# Side-chain changes in a minibinder against a UPF0122 protein

The starting design was a 65-residue minibinder that laid two helices against its target, the UPF0122 protein SAMN02910264_01909 from Eubacteriales. All structures and binding effects described here were predicted, not measured.

Target sequence: MREKSVRTDLLLDFYGNLLTPKMRRTCESYYNDDLTLAEIAESEGISRQGVHDTVKRAEKQLEEYEEKLGLLKLFEMQQAKAKIALEHIKSGDTDKAAKELEELIEEM

Starting design: SKYPRLLAMLEKMMSILKESKSILEGQLKEKREAGDKEGAAKVQYFLDLVEELMAIIQAKIEAVQ

Here is the predicted structure of the unmutated complex.
Amino acid sequence: MREKSVRTDLLLDFYGNLLTPKMRRTCESYYNDDLTLAEIAESEGISRQGVHDTVKRAEKQLEEYEEKLGLLKLFEMQQAKAKIALEHIKSGDTDKAAKELEELIEEM
Amino acid sequence: SKYPRLLAMLEKMMSILKESKSILEGQLKEKREAGDKEGAAKVQYFLDLVEELMAIIQAKIEAVQ
């Protein structure tokens, strides 16, 4: 069984409202509710291949939105800055800690 | 939650900020006990920045719940 992508689940959080309602429901069933393709197919009254194709189309659309908008990448960079600031605080490098925190506040 | 992964990411960032706050509070106590008023003022400035970020992250957590 293919392991479900954490990245795609995050992209669904950022961009799921840009999908059609049907695509979004199918993806939420698959990623959030951990239903199998077979369980979704039975529930929606369609073939397993139809569910698979819907999920694949949605995944492609989500990646295209991230390519253009970069919201997940921006959030990951902000989290990394918070970690760097913490490391500087632990090491006593107050000027570098202040810089990271000030940049975070300005970006957010 | 409708956005469980985003919520988990925001909570992780809040955890980082809480650890930063805890360390800075200890430093502030040490500076005050040592009579280092200038050092205490610097640490207080960093605490204010961390608390401002924590408020921003808390608002985002509430928005996705």

The binder's first helix ran from target Asp9 and Asp13, past Phe75 and Gln79, to Ile89 and Lys90, with a salt bridge near each end. Its second helix presented mostly hydrophobic side chains to the target between Thr94 and Met108. Each mutant was made from, and compared with, the best design so far, called the incumbent.

## 1. Leu53 to Ala

Binder Leu53 lay against target Leu101, Leu104 and Ile105. With alanine there, the mutant ranked higher and became the incumbent. Ala53 only grazed target Leu104, Ile105 and Met108, so the gain may have come from relief of crowding.

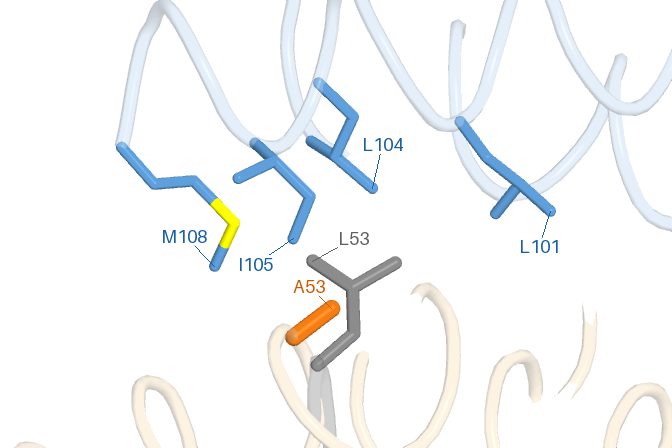
Leu53 to Ala, with the old side chain gray, the new one orange, and target Leu101, Leu104, Ile105 and Met108 blue. Dashes in these pictures mark polar contacts in a single prediction; the discussion ignores those that don't recur across predictions.

## 2. Tyr3 to Val, Met9 to Gln and Leu10 to Val

Binder Tyr3 touched target Asp13 and hydrogen-bonded to Asn17. Binder Met9 met target Leu10, Leu72 and Phe75, and the binder's own Leu10 also touched Phe75. The predicted effect of the three changes was negative. Val3 made no lasting contact, while Gln9 and Val10 kept target Phe75 and Gln9 hydrogen-bonded to target Gln79. Reduced packing probably outweighed the new bond, though no single change could be blamed.

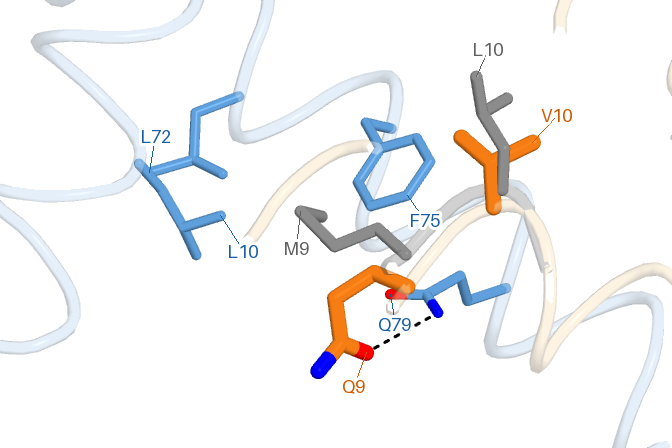
Met9 to Gln and Leu10 to Val, with target Leu10, Leu72, Phe75 and Gln79.

## 3. Val50 to Phe

Binder Val50 rested on target Leu101. The phenylalanine mutant was expected to be a much weaker binder. The ring reached target Ile89 as well, but binder Met13 lost target Ala82, suggesting that the bulk disturbed the fit farther along the interface.

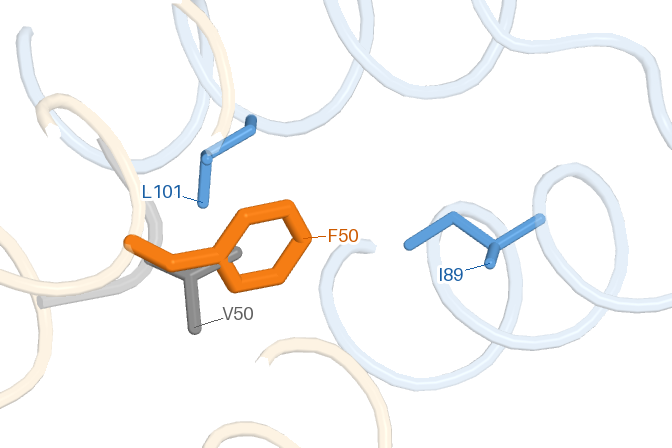
Val50 to Phe, with target Ile89 and Leu101.

## 4. Leu6 to Ile

Binder Leu6 sat against target Asp13 and Phe14, with a backbone hydrogen bond to Asp13. Isoleucine left the ranking essentially unchanged and was not adopted. It kept the same contacts, as might be expected of a similarly sized hydrophobic residue.

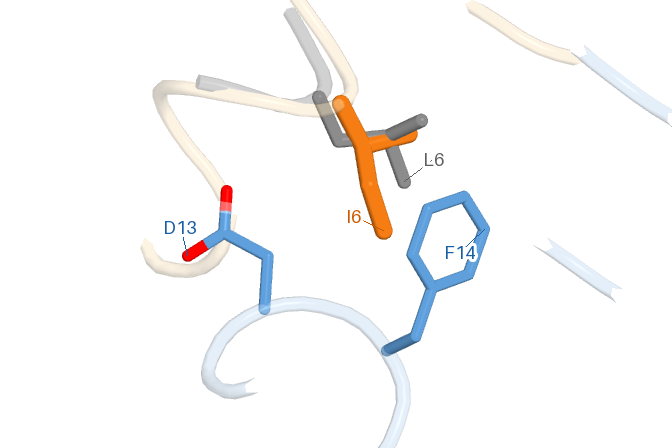
Leu6 to Ile, with target Asp13 and Phe14.

## 5. Leu24 to Phe

Binder Leu24 contacted target Ile89. With phenylalanine in its place, the design ranked lower. That contact survived, but binder Met13 lost target Ala82 and binder Ile23 lost target Lys90. Although binder Leu49 gained target Ala98, the ring may have unsettled the first helix.

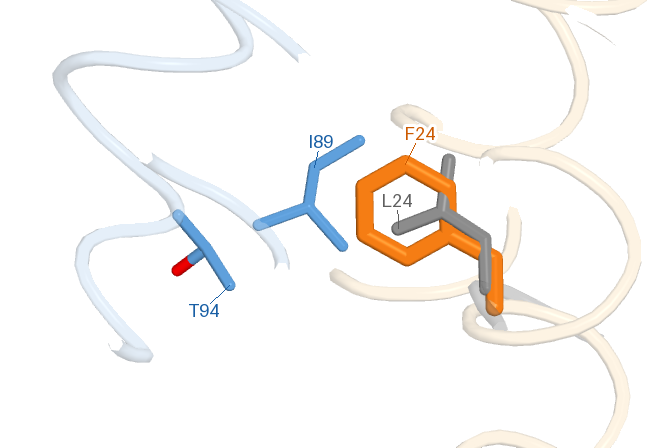
Leu24 to Phe, with target Ile89 and Thr94.

## 6. Ile23 to Trp

Binder Ile23 leaned on target Ile89 and Lys90. Tryptophan had a strongly negative predicted effect. It touched the same pair, but binder Met13 again lost target Ala82, perhaps because the helix shifted to accommodate the large indole.

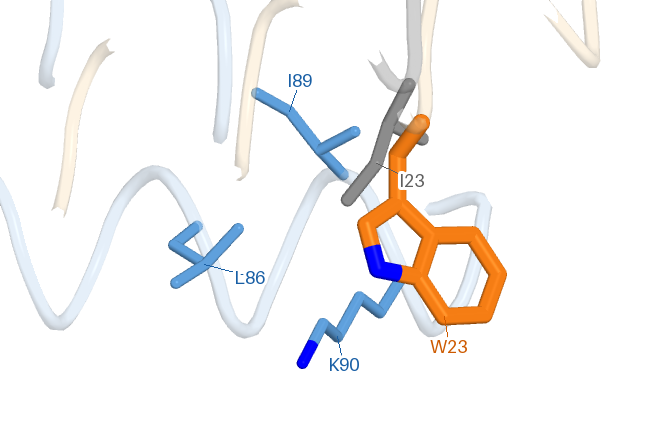
Ile23 to Trp, with target Leu86, Ile89 and Lys90.

## 7. Ile23 to Met

The same isoleucine, beside target Ile89 and Lys90, was next changed to methionine. This mutant ranked lower. Its contacts were unchanged and did not explain the result, although a flexible chain may cost more to hold in place than a branched one.

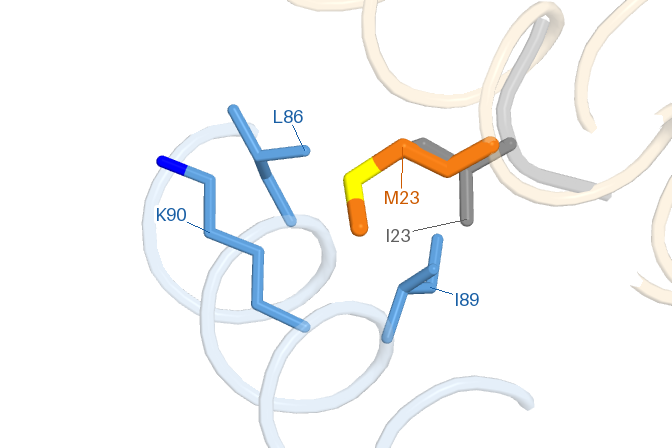
Ile23 to Met, with target Leu86, Ile89 and Lys90.

## 8. Met13 to Ala

Binder Met13 spanned target Gln78, Gln79 and Ala82. The alanine mutant ranked far lower. It could not be placed reliably on the target, so its contacts were uncertain. In this background, a methyl group that could neither reach far nor hydrogen-bond probably left the middle of the helix unsupported.

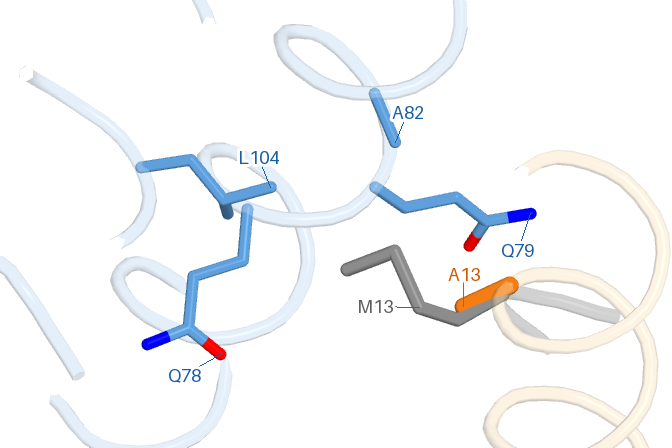
Met13 to Ala, with target Gln78, Gln79, Ala82 and Leu104.

## 9. Leu10 to Gln, Leu49 to Arg and Ala53 to Lys

Binder Leu10 touched target Phe75, binder Leu49 covered target Leu101, Glu102 and Ile105, and binder Ala53 skimmed the surface nearby. Together, the changes were expected to give a much weaker binder. Gln10 and Arg49 hardly reached the target, Lys53 met target Leu104, and binder Glu52 lost target Ile105. Putting polar and charged groups against hydrophobic surfaces was the likely cost, but their shares could not be separated.

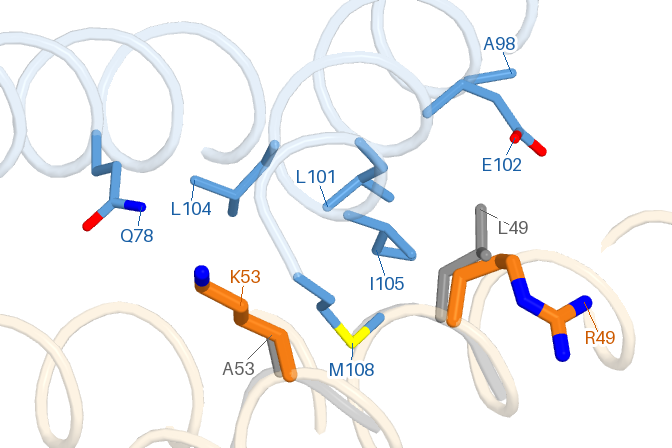
Ala53 to Lys and Leu49 to Arg, with target residues including Leu101, Glu102, Leu104 and Ile105.

## 10. Ile57 to Thr

Binder Ile57 lay against target Met108. The predicted effect of threonine was positive, and it joined Ala53 in the incumbent. Thr57 only brushed Met108, while binder Met9 gained a backbone hydrogen bond to target Gln79. A smaller residue here may have let the binder settle more favorably.

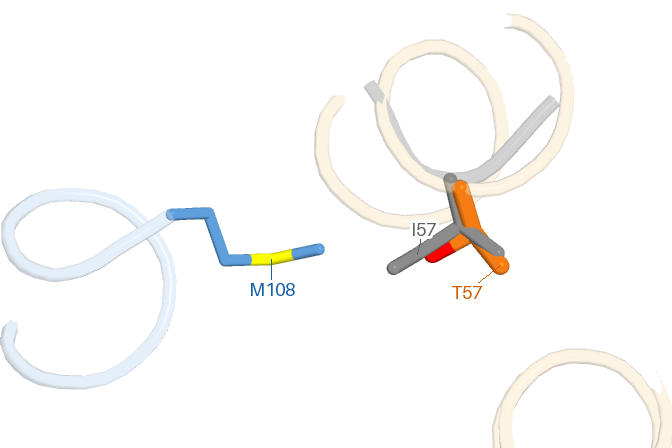
Ile57 to Thr, with target Met108.

## 11. Phe46 to Ala

Binder Phe46 covered target Thr94 and Ala98. The alanine mutant was expected to be a stronger binder and was carried forward. Ala46 made little contact itself, but binder Lys42 now reached target Asp95, and binder Tyr45 settled on target Ala98 and Glu102. Removing the ring apparently allowed its neighbors to engage.

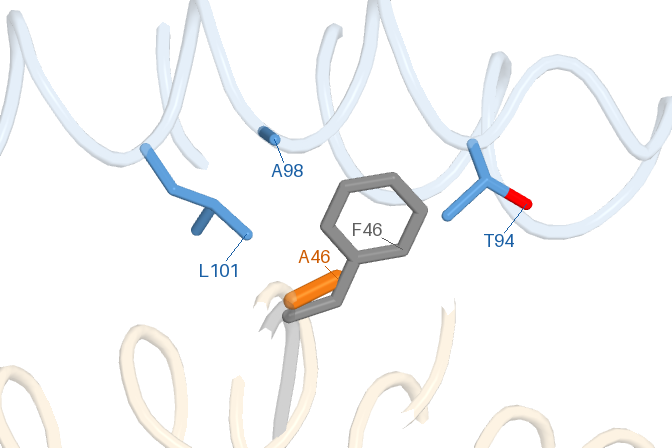
Phe46 to Ala, with target Thr94, Ala98 and Leu101.

## 12. Arg5 to His, Met9 to Phe and Met13 to Ser

Binder Arg5 touched target Asp9, Leu10 and Asp13, forming a salt bridge with Asp9. Binder Met9 met target Leu10, Leu72 and Phe75, and binder Met13 met target Gln78, Gln79 and Ala82. The triple mutant ranked higher and became the incumbent.

His5 kept its neighbors without the salt bridge. Phe9 lay against target Leu10, Phe75, Glu76 and Gln79, retaining the backbone bond to Gln79. Ser13 also hydrogen-bonded to Gln79, and binder Lys60 bonded to target Gln78. Broader aromatic packing and new polar bonds plausibly made up for losing Met13, although no change was tested alone.

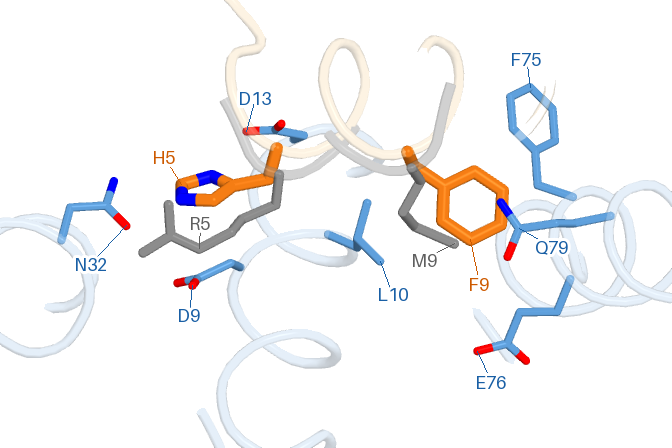
Arg5 to His and Met9 to Phe, with target residues including Asp9, Leu10, Asp13, Phe75 and Gln79.

## 13. Leu6 to His

Binder Leu6 now touched target Phe75 as well as Asp13 and Phe14. For histidine, the predicted effect was negative. His6 kept the backbone bond to Asp13 but packed only against Phe75. Binder Phe9 lost target Leu10, and both hydrogen bonds to target Gln79 disappeared. The polar ring probably suited this site between phenylalanines less well than leucine or isoleucine.

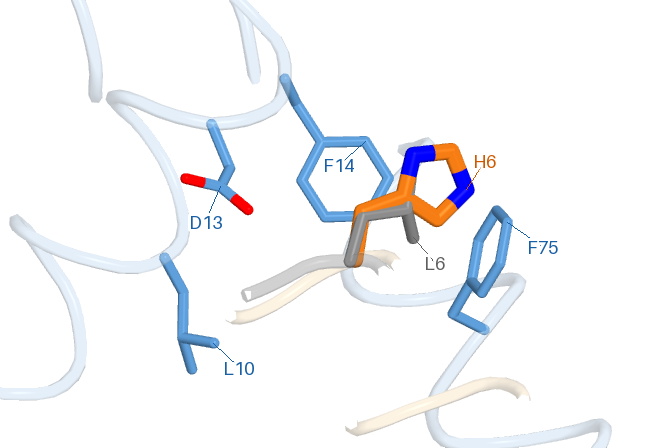
Leu6 to His, with target Leu10, Asp13, Phe14 and Phe75.

## 14. Lys12 to Glu

Binder Lys12 made only glancing contact with target Gln79. Reversing its charge had a roughly neutral predicted effect, and lysine stayed. Glu12 sat more fully against Gln79, but the charge here seemed to matter little.

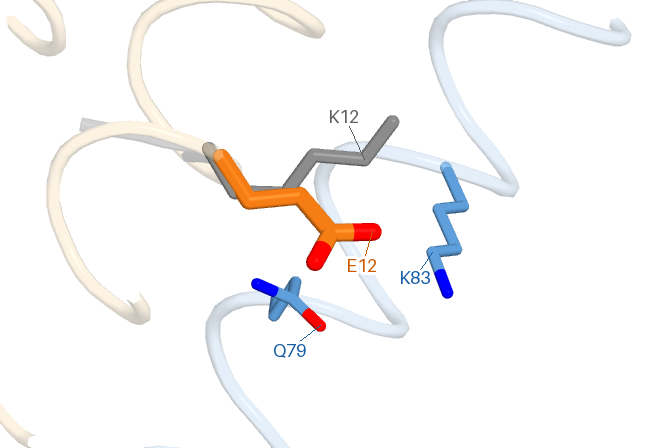
Lys12 to Glu, with target Gln79 and Lys83.

## 15. Pro4 to Val

Binder Pro4, at the start of the first helix, scarcely reached target Asp13. The valine mutant ranked about level with the incumbent, which was retained. Val4 was equally peripheral, and binder His5 traded packing against target Asp13 for a hydrogen bond to target Asp9, perhaps an even exchange.

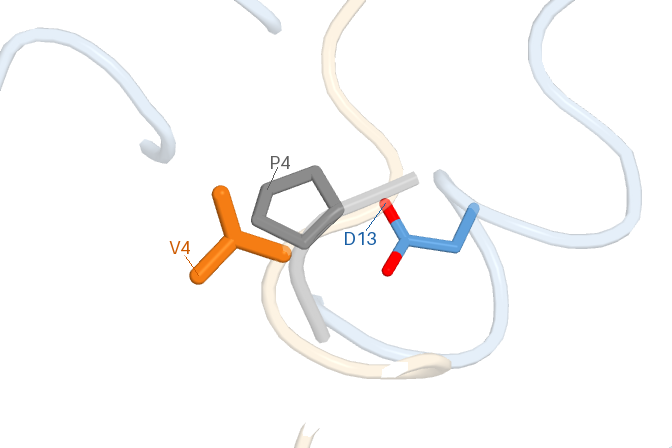
Pro4 to Val, with target Asp13.

## 16. Ser13 to Thr

Binder Ser13 hydrogen-bonded to target Gln79. The threonine mutant was expected to bind about as well, and serine was kept. Thr13 made the same bond, suggesting that the shared hydroxyl mattered more than the added methyl.

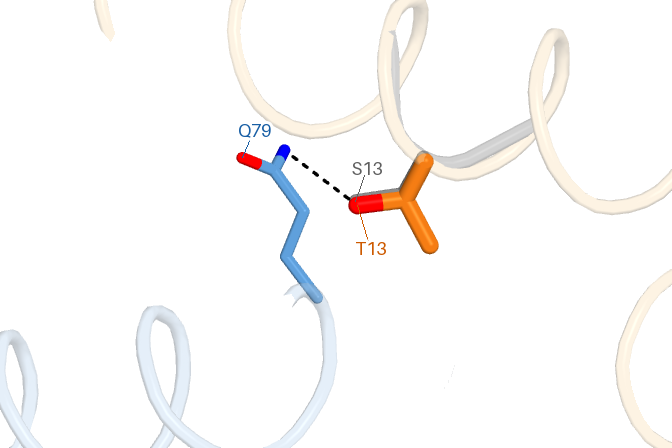
Ser13 to Thr, with target Gln79.

## The final design

The best design was mutant 12, which ranked far higher than the start. It combined Arg5 to His, Met9 to Phe, Met13 to Ser, Phe46 to Ala, Leu53 to Ala and Ile57 to Thr.

Final sequence: SKYPHLLAFLEKSMSILKESKSILEGQLKEKREAGDKEGAAKVQYALDLVEEAMAITQAKIEAVQ

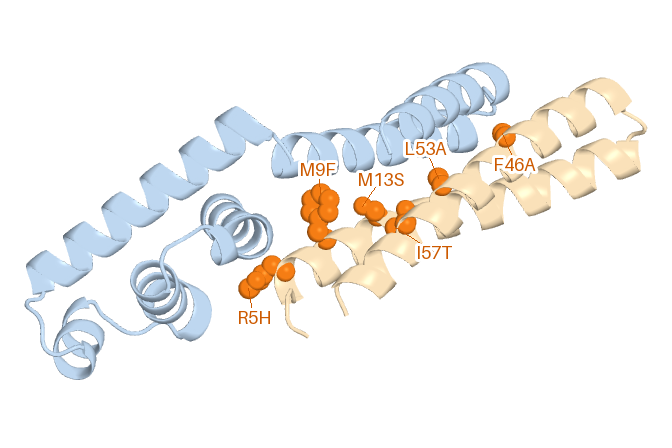
The final complex, with the target pale blue, the binder pale orange, and side chains that differ from the start as orange spheres.

## What this target wants from a binder

Along the first helix, the predictions favored hydrophobic cover for target Leu10, Phe14 and Phe75, supplied by leucine or isoleucine at binder position 6 together with binder Phe9 and Leu10. Alongside His5 and Phe9, either serine or threonine at binder position 13 served as a partner for target Gln79. Farther along, binder Ile23 and Leu24 were preferred against target Ile89. Binder Ile16 and the salt bridge from binder Glu19 to target Lys90 persisted but were never varied.

On the second helix, the predictions favored aliphatic Leu49 and Val50 against target Leu101, although Leu49 was changed only in combination. Around them, smaller residues ranked higher at binder positions 46, 53 and 57, despite touching the target less.

The predictions disfavored aromatic bulk at binder positions 23, 24 and 50, methionine at 23, histidine at 6, and alanine at 13 alongside Met9. They also went against the grouped changes that put polar or charged side chains on the hydrophobic surfaces around target Phe75 and Leu101.